The surface covered here is a mosaic. One loop offers histidines and a glutamate, neighboring strands add a greasy strip of valine beside more polar residues, and another loop presents two adjacent acids. It belongs to a thioesterase domain-containing protein from Acinetobacter rudis, possibly one domain of it, and the binder is a nanobody. Everything said below about structure or outcome was computed, from predicted complexes judged at their interface, and nothing was measured.

Target sequence: MFDLKQLPPIHYFLHGHELNWDTKTRVLKVNYVATQAMCNPRGHIEGGMLCAMLDDTMGILAALNQAERPATTVNLHMDFYRPCQIGVVHCIASFRKEGRKILNLHSEAWQDEKMIASVDAAFLLL
Starting nanobody: QVQLVESGGGLVQPGGSLRLSCVASGFTSKTDDANWFRQAPGKEREFVAGVVFSIDFDYYADSVKGRFTVSRDDAKNTVYLQMNSLKPEDTGVYYCKRYWYDRIRFLWGQGTQVTVSS

Here is the predicted structure of the unmutated complex.
């Protein structure tokens, strides 16, 4: 049974906060903090750390599926558009399709009103 | 009307201290994040420090870690930047940035000048 008040440890490790679940639009928003510890040698946030933020957001959304069944990640495809900077990262996730066995999700990371990355993913309903 | 007003800047000698304030006023401000940025002459605005109120988490650029501390007074809707051991390279205009409750929109203050000079 999924509880929005008891999120996985990875959510808190990424400094997840201000979770917003819009039941009408079925859009989930979560903020994270990209910290200095997540940087590559050029001073930009590692792409894998940003991917973890989007995967966490999508994992929470997948758990909110209409069938109320557990879901597990099948694949993720991520595109990077801009470097992620230290500071707040705004993550948004939505369903592209809620099938009987497969959930197709889309998510986006935003900083300062610019999209910095996006992910398309498939989740299997268990 | 929502506003961010920075204060506390000034001229200080190397090794000195200043405390900046960022007061949010107006209609209900539902922000969970506040940041400090600075801009030196001829350079781009750069991140200095941040805080997330709901999880009591503060974080810093490496150049200021150990010297600067962010704090808050929720009753006054104010965020502070305590700057110790100031160096000439800390000179610039310091800006407060706070995000609106929809988490995409944000506000900048007008900035406060900090000058560190012998």
């Amino acid at each position: 049974m999924f509880d929005l008040k008891q999120l996985p440890p990875i959510h808190y490790f990424l400094h997840g906060h201000e979770l917003n679940w819009d039941t009408k639009t079925r859009v989930l928003k979560v903020n994270y903090v990209a910290t200095q510890a997540m940087c590559n040698p050029r001073g930009h946030i590692e792409g894998g750390m940003l991917c973890a933020m989007l995967d966490d957001t999508m994992g929470i959304l997948a758990a909110l599926n209409q069938a109320e069944r557990p879901a597990t990640t099948v694949n993720l495809h991520m595109d990077f558009y801009r470097p992620c900077q230290i500071g707040v990262v705004h993550c948004i996730a939505s369903f592209r399709k809620e099938g009987r066995k497969i959930l197709n999700l889309h998510s986006e990371a935003w900083q300062d009103e610019k999209m910095i990355a996006s992910v398309d993913a498939a989740f299997l309903l268990l | 009307q929502v506003q961010l007003v920075e204060s506390g800047g000034g001229l200080v000698q190397p090794g000195g201290s200043l405390r900046l304030s960022c007061v949010a006023s107006g209609f209900t401000s539902k922000t969970d994040d506040a940041n400090w940025f600075r801009q030196a002459p001829g350079k781009e605005r750069e991140f200095v420090a941040g805080v997330v109120f709901s999880i009591d988490f503060d974080y810093y650029a490496d150049s200021v870690k150990g010297r600067f501390t962010v704090s808050r007074d929720d009753a006054k809707n104010t965020v502070y930047l305590q700057m110790n051991s100031l160096k000439p390279e800390d000179t610039g205009v310091y800006y407060c940035k706070r995000y609106w409750y929809d988490r995409i929109r944000f506000l900048w203050g007008q900035g406060t000048q900090v000058t560190v000079s012998s």

Residues are numbered straight along each chain, not by an antibody scheme. On the target, the histidine loop runs from His15 to Glu18, the strands contribute Asn31, Val33, Val88 and His90, a helix adds Gln36, and the acids are Asp112 and Glu113. In the starting design, Phe57 and Tyr59 of CDR2 covered Val33 and its neighbors, Val52 and Ile55 met the histidine loop, and Lys97 of CDR3 formed a salt bridge with Asp112. Each design below changed the best design so far. Try to guess each outcome from the old contacts before reading on.

The first design combined tyrosine 99 to glutamate with tyrosine 101 to leucine, both in CDR3. Tyr99 had lain against the target's Val88 and His90 and hydrogen bonded to Asp112, while Tyr101 had no lasting contact. Together the substitutions were predicted to be helpful, and this became the best design so far. Glu99 now hydrogen bonded to His90, though its negative charge sat near that of Asp112, and Leu101 grazed Glu18. Elsewhere, the binder's Asp33 let go of His17 while Ile55 reached it. The new bond to His90 may explain part of the gain, but the pair was not separated.

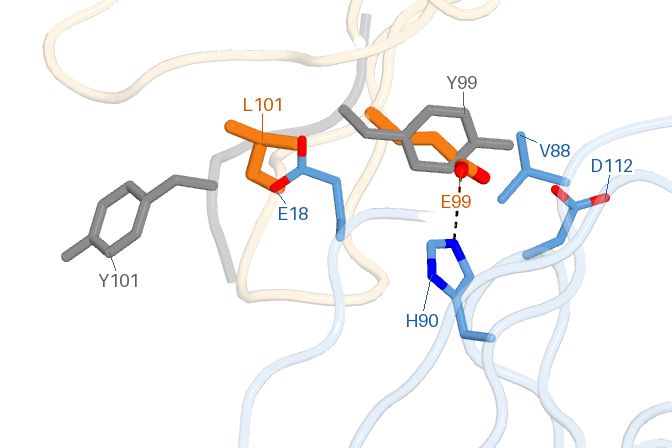
Close-up of tyrosine 99 to glutamate and tyrosine 101 to leucine, with old side chains gray, new ones orange, and the target's Glu18, Val88, His90 and Asp112 blue. Here and below, any dashes link polar atoms that lie close in one sampled model; only those that persist from model to model count as bonds in the text.

Next came aspartate 32 to tyrosine in CDR1, with arginine 105 to glycine in CDR3. Asp32 had touched the target's Glu18, acid against acid, and Arg105 had only brushed Glu113. The pair was predicted to be harmless, neither gain nor loss, and the best design so far stayed in place. Tyr32 found no lasting partner, and Gly105 still brushed Glu113. Asp32 had sat beside a like charge, so perhaps little was given up.

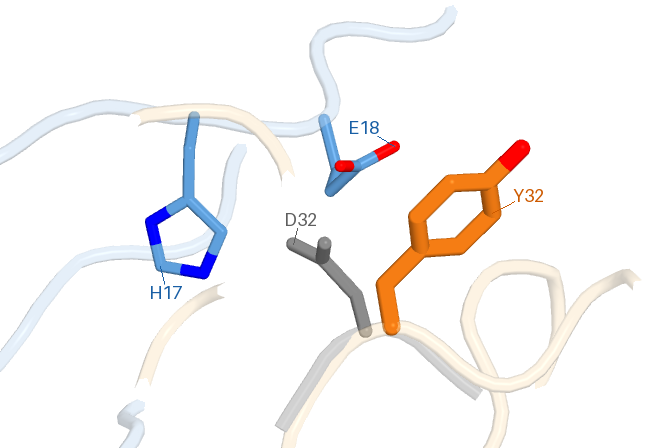
Close-up of aspartate 32 to tyrosine, near the target's His17 and Glu18.

Another design paired valine 52 to tyrosine, in CDR2, with arginine 105 to tyrosine. Val52 had rested on the target's His17, and Arg105 was still at the edge of Glu113. This combination was predicted to be strongly harmful and was set aside. The model no longer gave a trustworthy placement of the binder, so there are no new contacts to read. Tyrosine is much larger than valine and may not fit beside His17, but Tyr105 could share the blame.

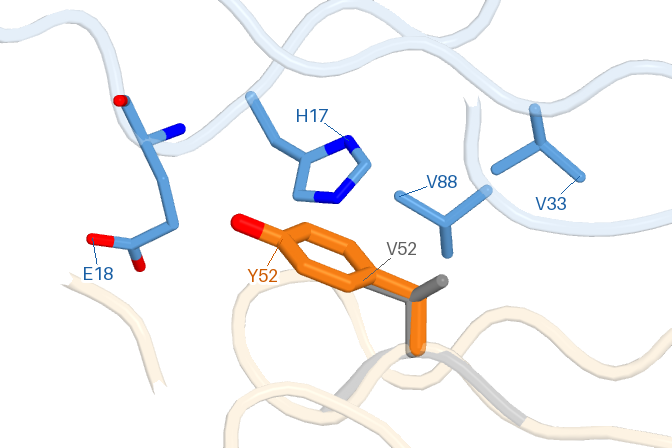
Close-up of valine 52 to tyrosine, the variant laid onto the earlier design's pose, with the target's His17, Glu18, Val33 and Val88.

Two CDR2 substitutions followed: valine 52 to isoleucine and tyrosine 59 to methionine. Val52 again sat on His17, while Tyr59 spread over the target's Val33, Ile86 and Gly87. Strong harm was predicted, and the design was not carried forward. Once more the binder's position could not be modelled with confidence. Methionine lacks tyrosine's aromatic ring, which may matter on this greasy strip, though the two changes were never tested apart.

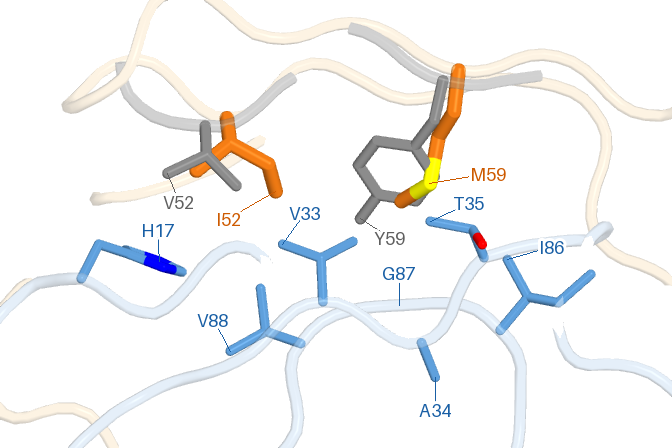
Close-up of tyrosine 59 to methionine and valine 52 to isoleucine, with the target's His17, Val33, Ile86, Gly87 and nearby residues.

Isoleucine 55 to leucine and phenylalanine 57 to leucine were then tried together, also in CDR2. Ile55 had touched His15 and His17, and Phe57 had covered His15, Val33 and Thr35. Mild as these swaps look on paper, they were predicted to be strongly harmful, and the previous best remained. No reliable pose emerged. Leu57 stays greasy but loses the flat aromatic ring, a possible reason that leaves the part played by Leu55 open.

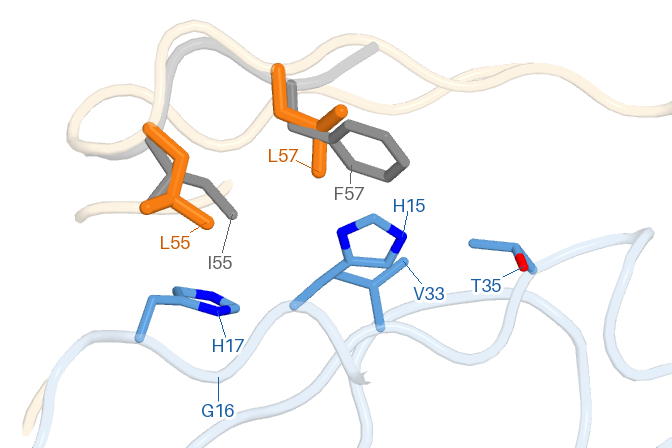
Close-up of isoleucine 55 to leucine and phenylalanine 57 to leucine, with the target's His15, Gly16, His17, Val33 and Thr35.

A single substitution came next, isoleucine 104 to proline in CDR3. Ile104 had made only slight contact with the target's Glu113. The change was predicted to be helpful on its own, and it was kept. Pro104 touched Glu113 just as lightly, so the contacts do not explain the gain. Proline does restrict the backbone, and a steadier loop is one possibility.

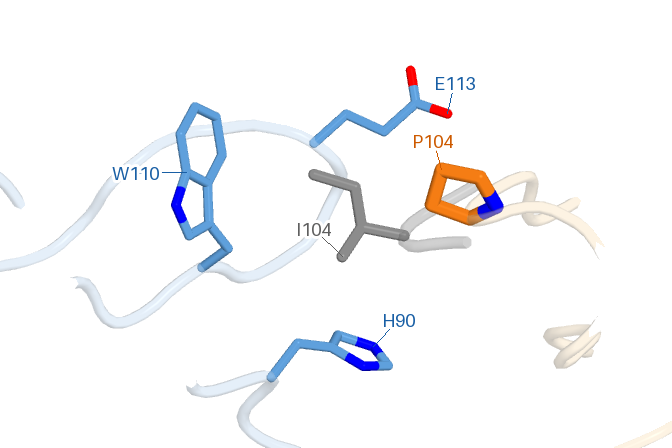
Close-up of isoleucine 104 to proline, with the target's His90, Trp110 and Glu113.

Tryptophan 100 to aspartate was also tested alone. Trp100, in CDR3, had no lasting contact with the target. Even so, its replacement was predicted to be strongly harmful, and it was dropped. Asp100 made no contact either, but Ser54 in CDR2 lost its hydrogen bond to Glu18. The contacts do not show how a change at position 100 would cause that.

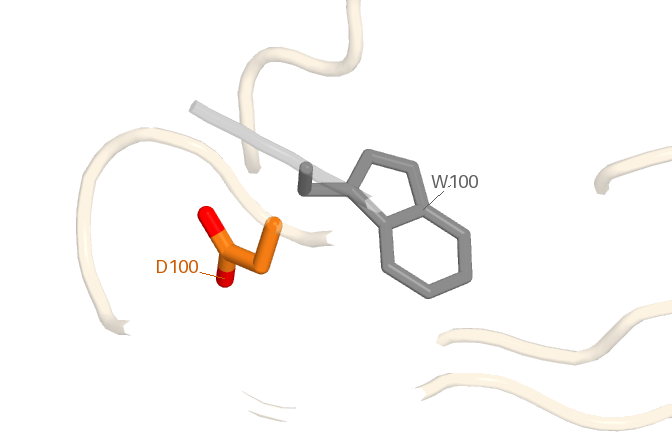
Close-up of tryptophan 100 to aspartate, where no target residue is close enough to be drawn.

The following design joined aspartate 33 to alanine, in CDR1, with phenylalanine 106 to tyrosine, in CDR3. Asp33 had leaned on the target's Val88, and Phe106 on Asp112 and Glu113. The pair was predicted to be helpful and became the best design so far. Ala33 only skimmed Val88, and Tyr106 stayed on Asp112. Neighboring Asp32 now hydrogen bonded to His17 and was no longer crowded against Glu18. A small, uncharged residue may suit position 33, but Tyr106 could have contributed as much.

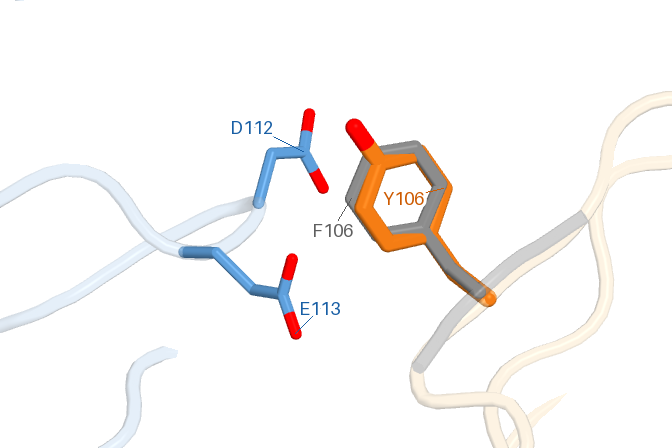
Close-up of phenylalanine 106 to tyrosine, with the target's Asp112 and Glu113.

With that background in place, aspartate 32 to leucine was combined with lysine 97 to arginine. Asp32 now hydrogen bonded to His17 and Asn31, and Lys97 held its salt bridge with Asp112. The result was predicted to be strongly harmful, so neither substitution was kept. Arg97 preserved the salt bridge, whereas Leu32 lay on Glu18 and both of Asp32's hydrogen bonds vanished. A leucine side chain cannot form hydrogen bonds, which is a likely part of the loss.

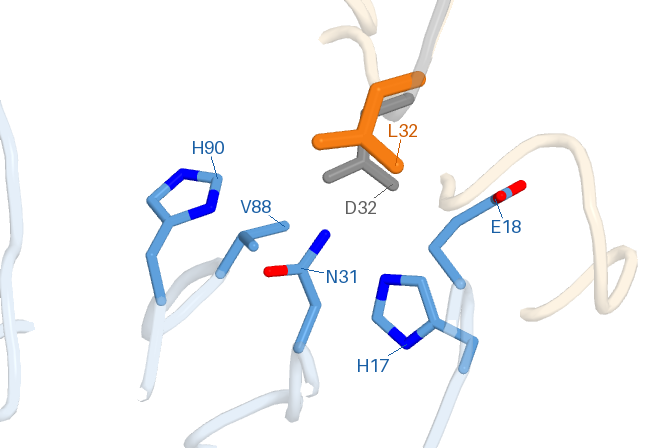
Close-up of aspartate 32 to leucine, with the target's His17, Glu18, Asn31, Val88 and His90.

Tryptophan 100 to aspartate then returned, this time with aspartate 102 to lysine. Neither Trp100 nor Asp102 had a lasting target contact. The computed effect was harmful, though less severely so than in several other designs, and the best stayed as it was. Lys102 brushed Glu18, Leu101 reached Val88 and Pro104 reached His90. Against those gains, Asp32 lost its hydrogen bonds to His17 and Asn31, which may have outweighed them.

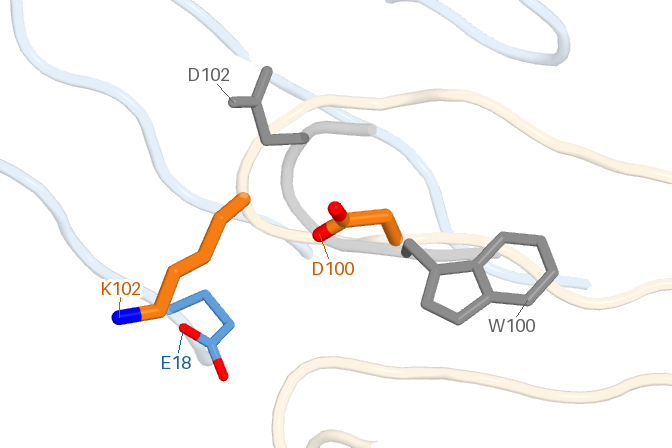
Close-up of aspartate 102 to lysine and tryptophan 100 to aspartate, the old binder laid onto the new pose, with the target's Glu18.

The same change at position 100 was also paired with arginine 103 to serine. Arg103, like Trp100, had no lasting contact in the best design so far. This version was predicted to be harmless, about level with the best, which was retained. The backbones of Asp100 and Ser103 both hydrogen bonded to His90, while Ile55 let go of His15 and Asp62 lost its hydrogen bond to Gln36. Gains and losses may simply have balanced.

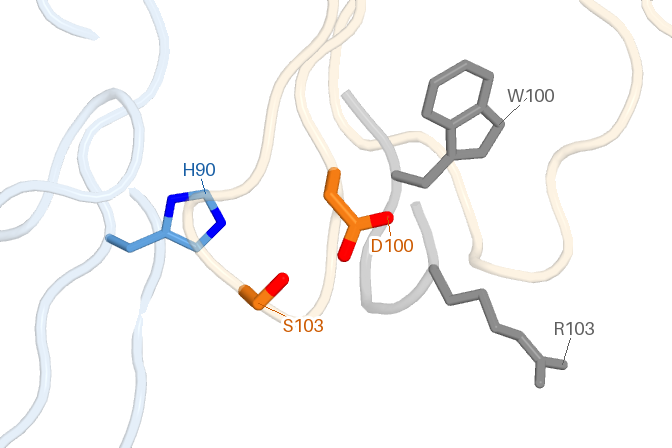
Close-up of tryptophan 100 to aspartate and arginine 103 to serine, with the target's His90.

Lysine 97 to asparagine was joined with glutamate 99 to histidine. Lys97 had its salt bridge with Asp112, and Glu99 its hydrogen bond to His90. Strong harm was predicted, and the design was discarded. Asn97 had no lasting contact, and His99 rested on Val88 without bonding to His90. Asparagine is neutral and cannot replace the salt bridge, a plausible cause, though the change at 99 removed a bond too.

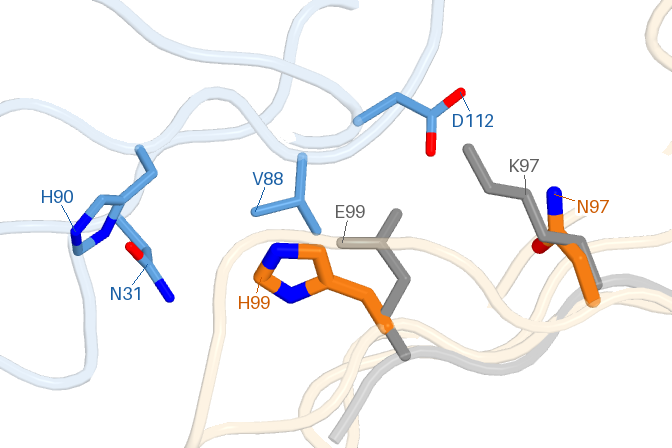
Close-up of glutamate 99 to histidine and lysine 97 to asparagine, with the target's Asn31, Val88, His90 and Asp112.

Alanine 33 to lysine was tried with leucine 101 to tyrosine. Ala33 had skimmed Val88, and Leu101 had lain against Glu18. Despite the appeal of a positive charge here, the pair was predicted to be strongly harmful and was not kept. Lys33 did form a salt bridge with Glu18 and touched His17, Asn31 and Val88, but Asp32 lost its hydrogen bonds to His17 and Asn31. Tyr101 merely grazed Glu18 and Asn20. The bulk of Lys33 may have disturbed Asp32.

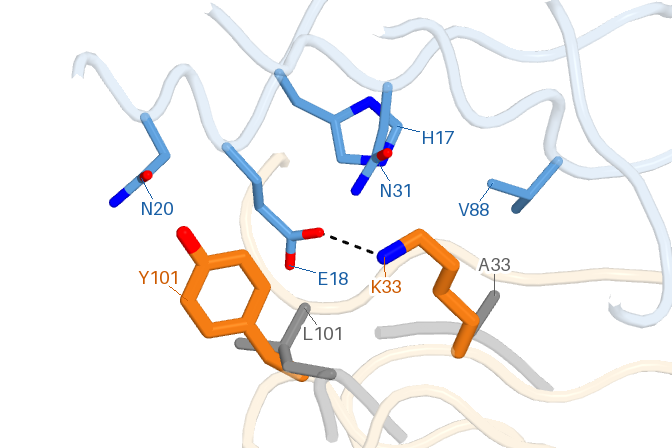
Close-up of alanine 33 to lysine and leucine 101 to tyrosine, with the target's His17, Glu18, Asn20, Asn31 and Val88.

Position 33 changed again, alanine 33 to leucine, alongside tyrosine 59 to serine. Ala33 still skimmed Val88, and Tyr59 covered Val33, Thr35, Ile86 and Gly87. The design was predicted to be strongly harmful, and the best was unchanged. The binder could not be placed reliably. Serine is far too small to cover what Tyr59 covered, a likely factor, though Leu33 is not cleared.

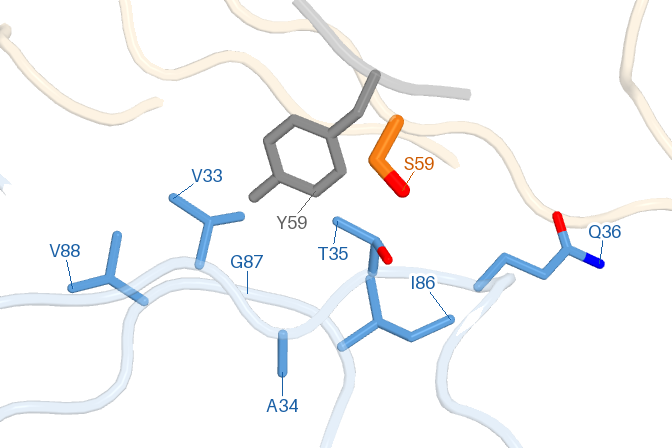
Close-up of tyrosine 59 to serine, with the target's Val33, Thr35, Ile86, Gly87 and neighboring residues.

Phenylalanine 57 to tyrosine was combined with tyrosine 106 to proline. Phe57 had covered His15, Val33 and Thr35, and Tyr106 had rested on Asp112. This too was predicted to be strongly harmful, and it was left behind. Tyr57 kept all three contacts and added a hydrogen bond to His15, and Pro106 still touched Asp112. The contacts therefore do not explain the loss.

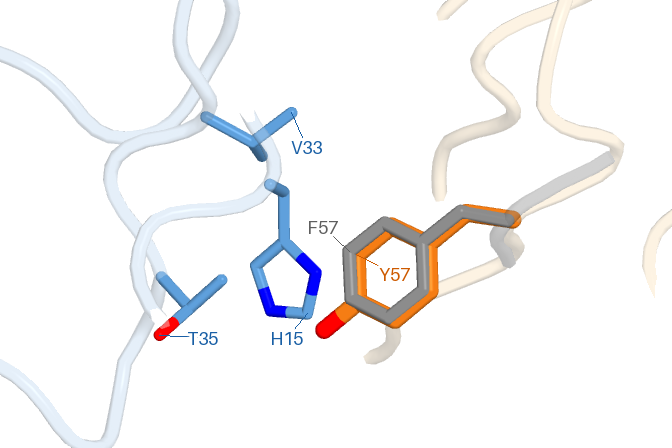
Close-up of phenylalanine 57 to tyrosine, with the target's His15, Val33 and Thr35.

The overall best was thus the design carrying Glu99, Leu101, Pro104, Ala33 and Tyr106, predicted to be far better than the starting design.

Final nanobody: QVQLVESGGGLVQPGGSLRLSCVASGFTSKTDAANWFRQAPGKEREFVAGVVFSIDFDYYADSVKGRFTVSRDDAKNTVYLQMNSLKPEDTGVYYCKREWLDRPRYLWGQGTQVTVSS

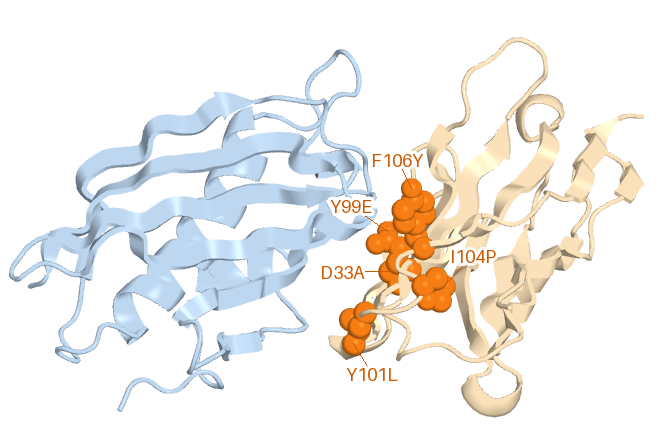
The whole final complex, target pale blue and binder pale orange, with the side chains that differ from the start as orange spheres.

What, then, do the predictions favor against this target? Over the strip around Val33, Ile86 and Gly87, they favor aromatic side chains, Phe57 and Tyr59; every design that altered either one fared far worse, though always with a second change. Beside the histidine loop, Val52 and Ile55 are best left alone, with the same caution. Asp32 is worth keeping where it hydrogen bonds to His17 and Asn31, and its neighbor at 33 seems best small and uncharged, since lysine and leucine both appeared in failing pairs.

Facing the acids, a positive charge at 97 suits Asp112, although Arg97 kept that salt bridge in a design that still failed. Glu99 suits His90, and Leu101 and Tyr106 belong to the best combination without separate proof. Pro104 is the one gain seen in isolation. Avoid aspartate at 100 by itself: a residue without target contacts can still matter, and its effect depended on the company it kept. Above all, a new salt bridge or hydrogen bond is no guarantee of a better design if the contacts around it are disturbed.